# Side-chain swaps in a nanobody against an XRE family regulator

The target is an XRE family transcriptional regulator from Micrococcales, possibly one domain of it: MDHINTKQISDKVASAIARNDRSLASVAEAVGIPKTTFNRKINGRTDFYMGELIAIAVALGVGLDEFVPDNVPMHVRAAA

The starting nanobody binder, numbered sequentially like the target: EVQLVESGGGLVQAGGSLRLSCVASGIDLSLNLMAWYRQPPGNERDWVATIINDRTFYADSVKGRFTVSRDNAKNTLYLQMNSLEPEDTATYYCWDVNNNIWGQGTLVTVSS

In silico complex, binder last:
Amino acid sequence: MDHINTKQISDKVASAIARNDRSLASVAEAVGIPKTTFNRKINGRTDFYMGELIAIAVALGVGLDEFVPDNVPMHVRAAA
Amino acid sequence: EVQLVESGGGLVQAGGSLRLSCVASGIDLSLNLMAWYRQPPGNERDWVATIINDRTFYADSVKGRFTVSRDNAKNTLYLQMNSLEPEDTATYYCWDVNNNIWGQGTLVTVSS
Repeated sequence: MDHINTKQISDKVASAIARNDRSLASVAEAVGIPKTTFNRKINGRTDFYMGELIAIAVALGVGLDEFVPDNVPMHVRAAA
Repeated sequence: EVQLVESGGGLVQAGGSLRLSCVASGIDLSLNLMAWYRQPPGNERDWVATIINDRTFYADSVKGRFTVSRDNAKNTLYLQMNSLEPEDTATYYCWDVNNNIWGQGTLVTVSS
């Protein structure tokens, strides 16, 4: 199994936010993460917790599978 | 003051290619979440592509035909558009998501 690239997770979160025409600040506020902390997580400096990823997916109206790295097996992607 | 200025739009025949530029001033765009959007005539804005760090993402409708890149020395974001179709006709905007700043747009018209 390849290493799970948590940087890819943060990049996918960032793209999902931009794809849904949302500002970083608006999403951070909606999910209750302080702006400074949110920016560090978006840049991959600190990992997102699973609860935070779920909250972001809910706020954006997207599936959690949007945040799963490309090298993750399909059965894991479907469960997300 | 942060400004984004798109250029490179124009009239092109179907199957053709065009490269759009988005020149940033007042910010260093190399560290920012940047996106391309397009607004077809009479329709809502649609996401086209995103770039963050060295990773790029594309809408299914443009995947394989469009490439986003940036030149940090020129503080410029590019959108290379190949195999253009009439459905690609739109005003194209670049967006600095970090600063929530949009460019004024550049019109691309693809004739059949």

All structures here are computer models, and all binding outcomes are predictions drawn from them rather than measurements.

## Ala35Gln and Thr50Ser

How does this pair change affinity for the target? It probably lowers it sharply. In the binder, Ala35 of CDR1 grazes target Ala18, and Thr50 of CDR2 rests against target Ser15. The variant has no reliable modeled pose. Glutamine may crowd a tight spot, or serine may miss threonine's methyl group. The starting design remains the parent sequence, the best so far and the base for the next step.

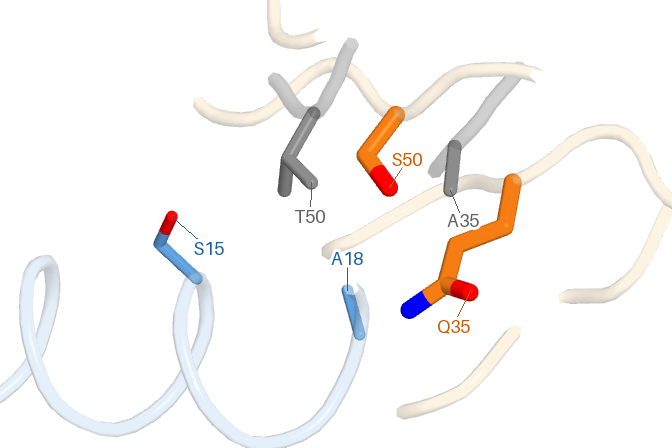
Thr50Ser and Ala35Gln near target Ser15 and Ala18, with old side chains gray, new ones orange and target residues blue. Dashes in these pictures mark polar contacts in a single prediction; only those that persist from model to model count as bonds in the text.

## Arg55Ser, Phe57Ile and Asn98Thr

What do these swaps do to predicted affinity? They reduce it greatly. In CDR2, Arg55 lies against target Gln8 and forms a salt bridge with Asp11, while Phe57 covers target Asp11, Lys12 and Ser15. Asn98 in CDR3 only brushes target Leu24. Losing both the charge and the ring plausibly explains why the variant cannot be placed with confidence.

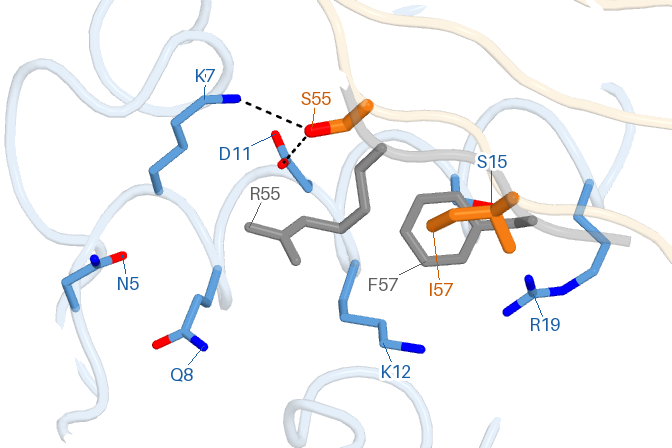
Arg55Ser and Phe57Ile near target Gln8, Asp11, Lys12 and Ser15.

## Thr50Asn, Asn53Lys and Phe57Leu

Is this variant expected to hold the target as well as before? No, far less well, and its position is uncertain. The swaps disturb CDR2 where Thr50 meets target Ser15, Asn53 hydrogen-bonds to target Asp11, and Phe57 lies across the same helix. Lysine could in principle pair with Asp11, but no single swap can be judged here.

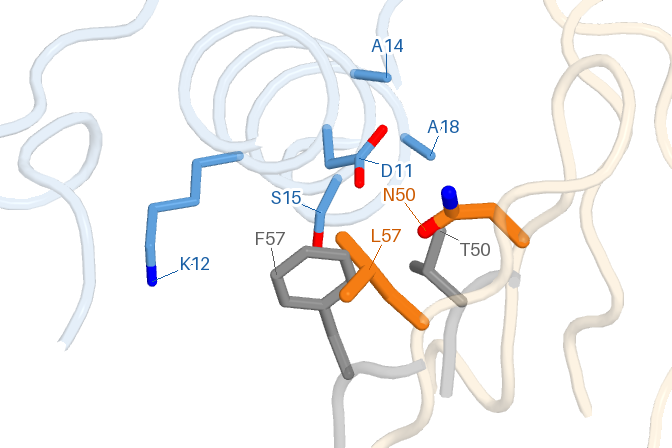
Phe57Leu and Thr50Asn near target Asp11, Lys12 and Ser15.

## Thr50Gln

Keep, cut or indifferent? Cut; predicted binding is much worse. This swap alone leaves the model without a dependable pose. Threonine sits compactly against target Ser15, and the longer glutamine probably lacks room there.

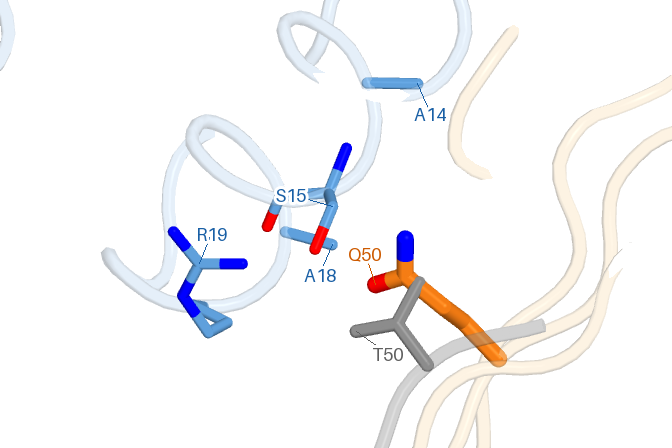
Thr50Gln near target Ala14, Ser15 and Ala18.

## Leu31Ser

How does Leu31Ser change affinity? It probably leaves it about unchanged. Leucine and serine at this CDR1 position both just skim target Asn43, so there seems to be little contact to lose. The parent sequence retains leucine.

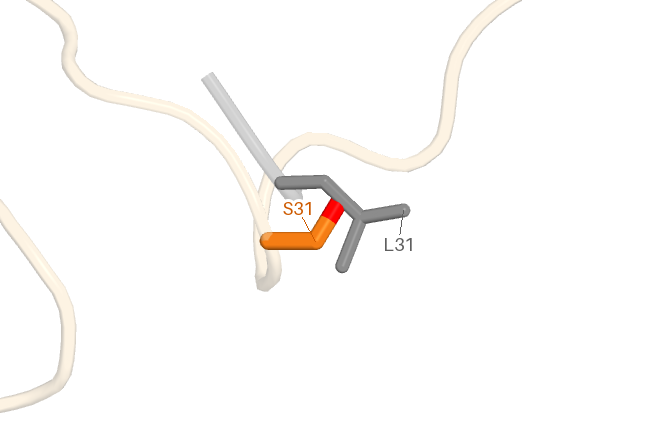
Leu31Ser, with no target residue close enough to be drawn.

## Arg55Lys and Asn100Asp

What does this pair do to predicted affinity? It lowers it steeply, and no clear pose emerges. Lysine keeps the charge of Arg55 but lacks the flat guanidinium group, which may matter against target Gln8 and Asp11. However, Asp100 also adds a negative charge where CDR3 grazes target Ser23, so either swap could be responsible.

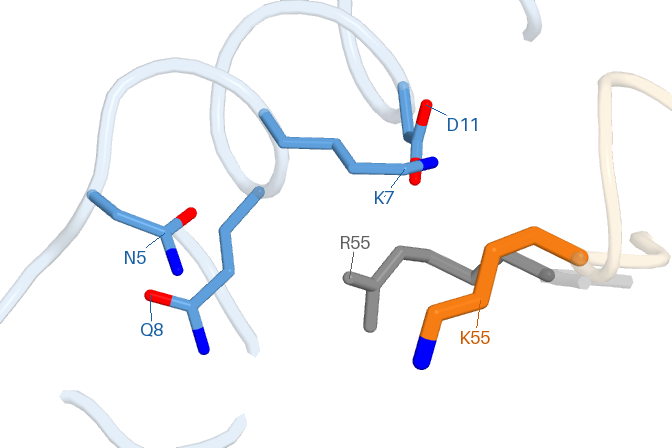
Arg55Lys near target Gln8 and Asp11.

## Phe57Leu and Trp95Gln

Should this variant grip the target as well as before? No, its predicted grip is far weaker. Phe57 covers target Asp11, Lys12 and Ser15, and Trp95 in CDR3 leans on target Ala18, Asp21 and Arg22. Removing both rings may cost too much contact surface, though the uncertain pose cannot confirm this.

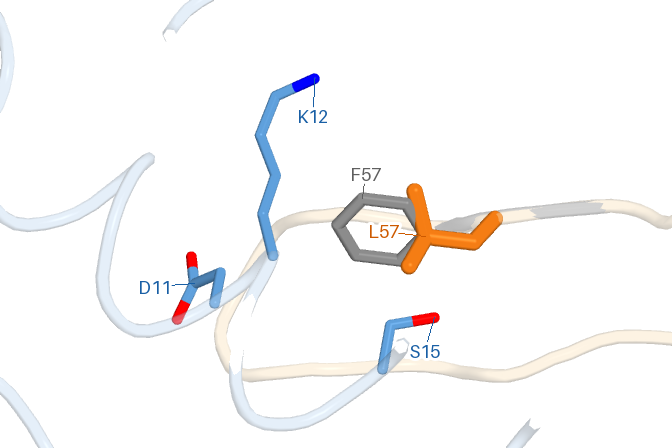
Phe57Leu, overlaid on the parent sequence's pose, near target Asp11, Lys12 and Ser15.

## Leu33Phe, Ala35Tyr and Thr50Ala

Are these swaps to keep, cut or shrug at? Cut; modeled binding falls heavily, with no settled pose. Leu33 in CDR1 nestles against target Ala14, Ala18 and Leu24, with Ala35 also near Ala18. New rings may overfill this hydrophobic patch, while Ala50 offers target Ser15 less surface and no hydroxyl.

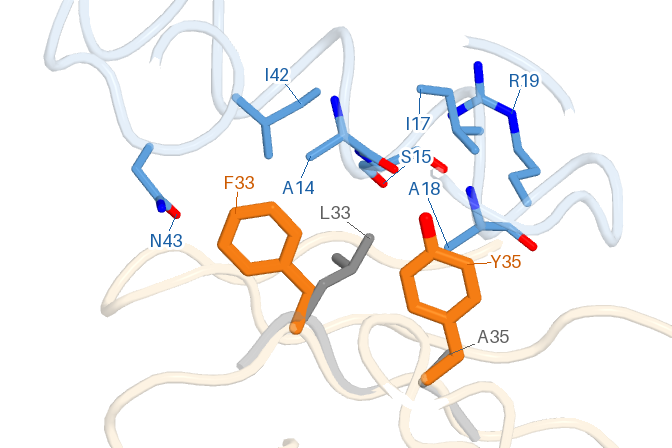
Leu33Phe and Ala35Tyr, overlaid on the parent sequence's pose, near target Ala14 and Ala18.

## Leu33Ile

How does Leu33Ile change affinity? It probably lowers it a great deal. Isoleucine matches leucine in size and hydrophobicity, yet the variant finds no trustworthy pose. The fit against target Ala14, Ala18 and Leu24 may be sensitive to shape, but the contacts do not explain so large a loss.

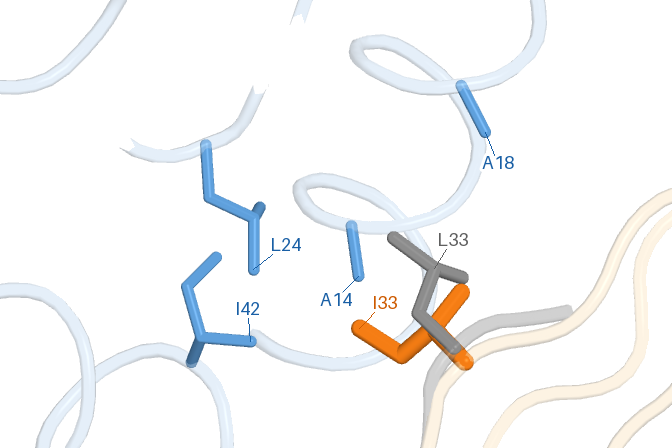
Leu33Ile, overlaid on the parent sequence's pose, near target Ala14, Ala18 and Leu24.

## Leu33Trp, Thr50Tyr and Ile52Arg

What does this trio do to predicted affinity? It lowers it drastically. The old residues all meet one target helix: Leu33 at Ala14 and Ala18, Thr50 at Ser15, and Ile52 of CDR2 at Asp11. Each replacement is larger, so crowding is a likely reason the model cannot seat the variant.

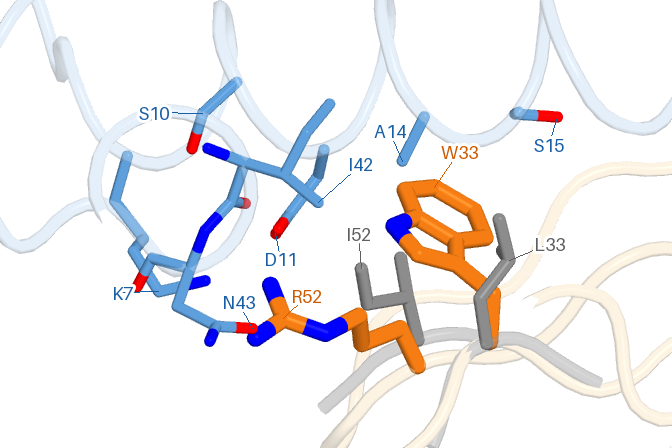
Leu33Trp and Ile52Arg, overlaid on the parent sequence's pose, near target Asp11, Ala14 and Ser15.

## Leu33Val and Trp95Arg

Is this variant predicted to hold on as well as before? Yes, and even better, so it becomes the parent sequence. Val33 keeps only leucine's contact with target Ala14. Arg95 trades tryptophan's packing for a hydrogen bond to the backbone of target Arg22. Framework Tyr37 loses its hydrogen bonds to the backbone of target Arg19 and Asp21, along with its packing against Asp21.

A flexible hydrogen-bond donor may suit this polar target loop, and the binder may settle differently around the smaller valine. Neither swap can take the credit alone.

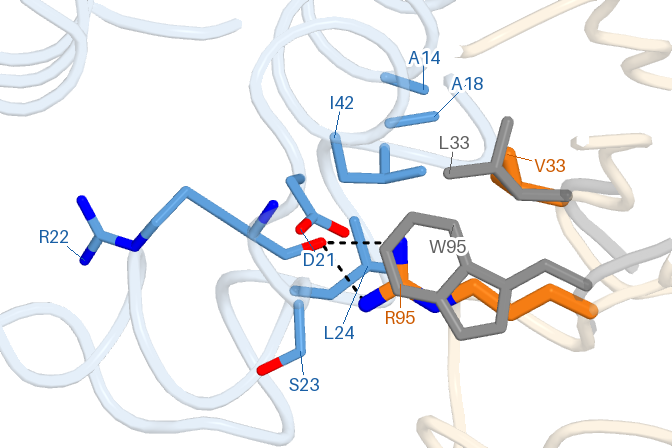
Trp95Arg and Leu33Val near target Ala14, Ala18, Asp21 and Arg22.

## Ile52Lys, Asn53Gly and Phe57Tyr

Keep, cut or indifferent? Cut; predicted binding worsens. Lys52 retains isoleucine's contacts with target Asp11 and Ala14, forms a salt bridge with Asp11, and both touches target Ile42 and hydrogen-bonds to its backbone. It also approaches the positive target Lys7. Gly53 loses asparagine's faint contact with Lys7, while Tyr57 covers the same residues as phenylalanine. Repulsion, the cost of burying a charge or a looser CDR2 may outweigh the new bonds.

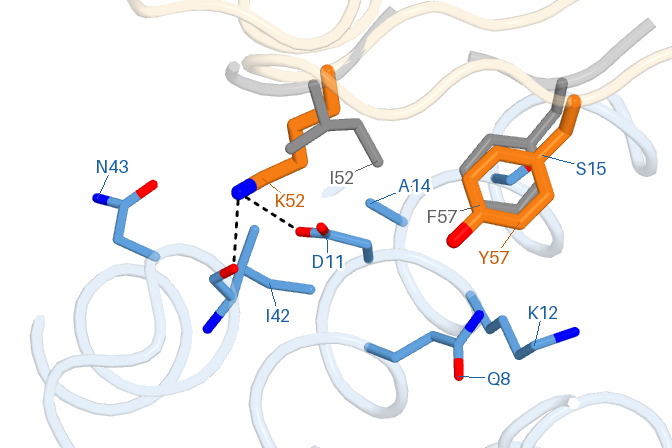
Ile52Lys and Phe57Tyr near target Asp11, Ala14, Ser15 and Ile42.

## Arg95Phe

How does Arg95Phe change affinity? It probably lowers it severely, leaving the pose unresolved. Phenylalanine's side chain cannot hydrogen-bond to the backbone of target Arg22. This suggests that, alongside Val33, a donor serves position 95 better than a plain ring.

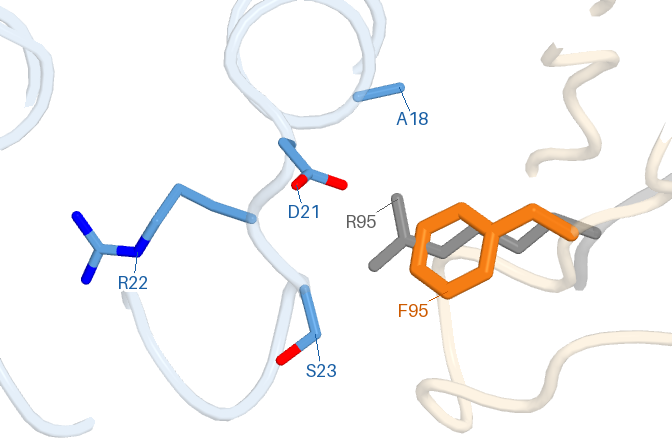
Arg95Phe near target Asp21, Arg22 and Ser23.

## Thr50Tyr

What does Thr50Tyr by itself do to predicted affinity? It lowers it greatly, with no convincing pose. In the current parent sequence, Thr50 both touches and hydrogen-bonds to target Ser15. Tyrosine carries its hydroxyl much farther out and, like glutamine, is probably too big.

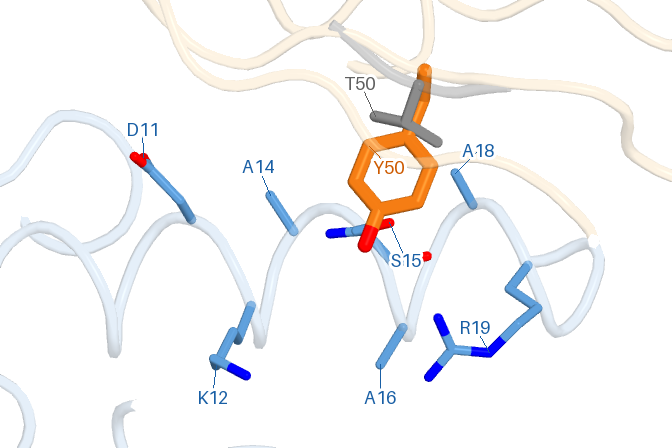
Thr50Tyr, overlaid on the parent sequence's pose, near target Ala14, Ser15 and Ala18.

## Ile52Val

Does this variant hold on as well as before in the model? Yes, and far better, making it the new parent sequence. Valine touches target Asp11 and Ala14 just as isoleucine does, but its neighbors gain. Binder Asn53 regains its hydrogen bond to Asp11, Val33 reaches target Leu24, and Val97 of CDR3 forms a backbone-to-backbone hydrogen bond with Leu24.

Framework Arg45 loses its salt bridge with target Asp21, which therefore seems dispensable. Trimming one methylene group may let the surfaces settle together more snugly.

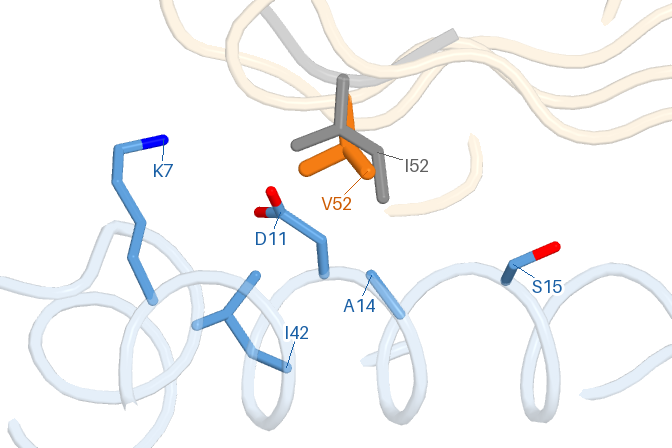
Ile52Val near target Asp11 and Ala14.

## Ala35Met and Asn53Thr

Are these swaps to keep, cut or shrug at? Cut; predicted binding is far worse and the pose is in doubt. Methionine adds bulk near target Ala18, where alanine makes only glancing contact. Threonine may be too short to replace Asn53, which lies against target Lys7 and hydrogen-bonds to Asp11. Either could cause the loss.

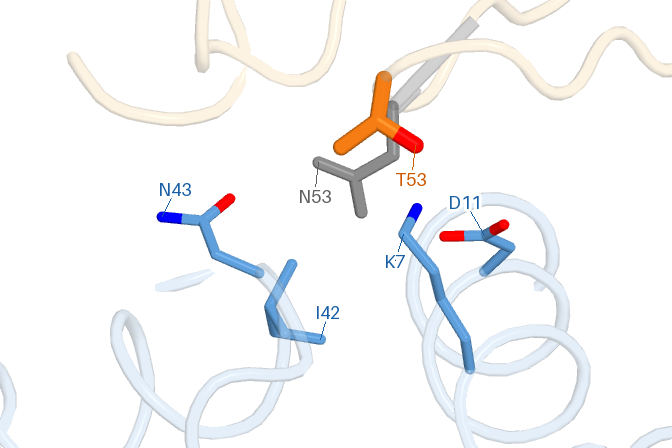
Asn53Thr, overlaid on the parent sequence's pose, near target Lys7 and Asp11.

## Asp28Ile, Asn53Arg and Asn99Asp

How do these swaps change affinity? They probably raise it, and all three are kept. Arg53 turns the hydrogen bond with target Asp11 into a salt bridge and reaches target Asn43, while staying against the like-charged Lys7. In CDR3, Asp99 forms a salt bridge with target Lys35, which asparagine only brushes. Binder Asn98 gains a backbone-to-backbone hydrogen bond with target Ala25, and Asn100 loses contact with target Ser23.

Position 28 in CDR1 has no steady target contact before or after. The new charge pairs are the likeliest source of the gain, though no swap is isolated.

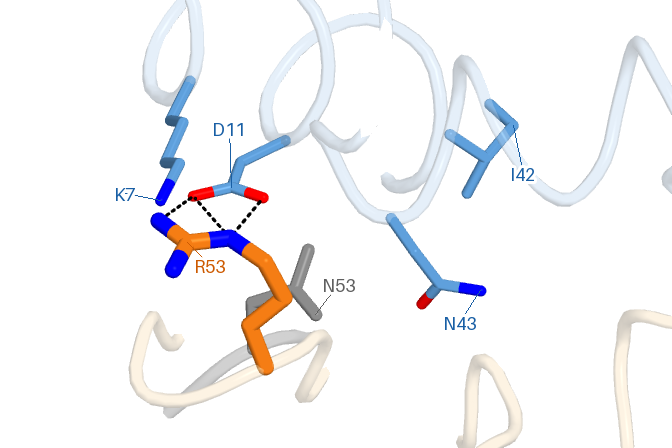
Asn53Arg near target Lys7, Asp11 and Asn43.

## The resulting design

The best design carries Asp28Ile, Leu33Val, Ile52Val, Asn53Arg, Trp95Arg and Asn99Asp. It has a confidently modeled interface and is predicted to bind far better than the starting nanobody.

Its sequence is: EVQLVESGGGLVQAGGSLRLSCVASGIILSLNVMAWYRQPPGNERDWVATIVRDRTFYADSVKGRFTVSRDNAKNTLYLQMNSLEPEDTATYYCRDVNDNIWGQGTLVTVSS

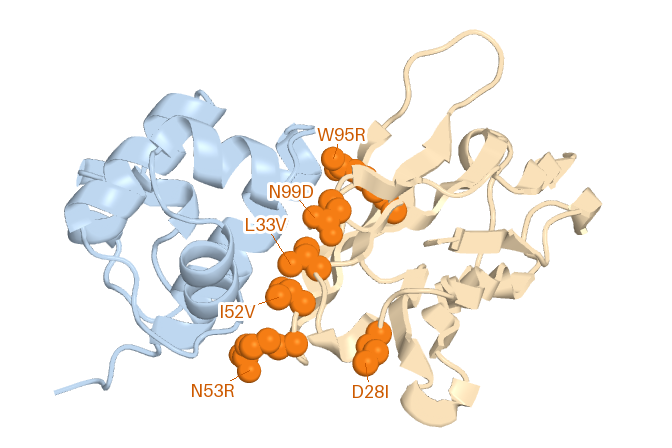
The whole final complex, with the target pale blue, the binder pale orange and side chains that differ from the start as orange spheres.

## What this target wants from a binder

The predictions favor compact side chains against the target helix bearing Ala14, Ser15 and Ala18: binder Val33, Ala35, Val52 and Thr50, whose hydroxyl bonds to Ser15. Around them, they favor Arg53 and Arg55 paired with target Asp11, and a ring at 57 across Asp11, Lys12 and Ser15, although those swaps are only tested in combination. Framework Tyr37 and Trp47 also meet target Ala18.

In CDR3, the models favor Arg95 bonding to the backbone of target Arg22, Val97 and Asn98 pairing with the backbone of target Leu24 and Ala25, and an acid at 99 facing target Lys35.

They disfavor larger residues at 50, phenylalanine at 95 and even isoleucine in place of Leu33. Variants with added bulk at 33 or 35, or a long positive side chain at 52, also fare poorly, though always alongside other swaps.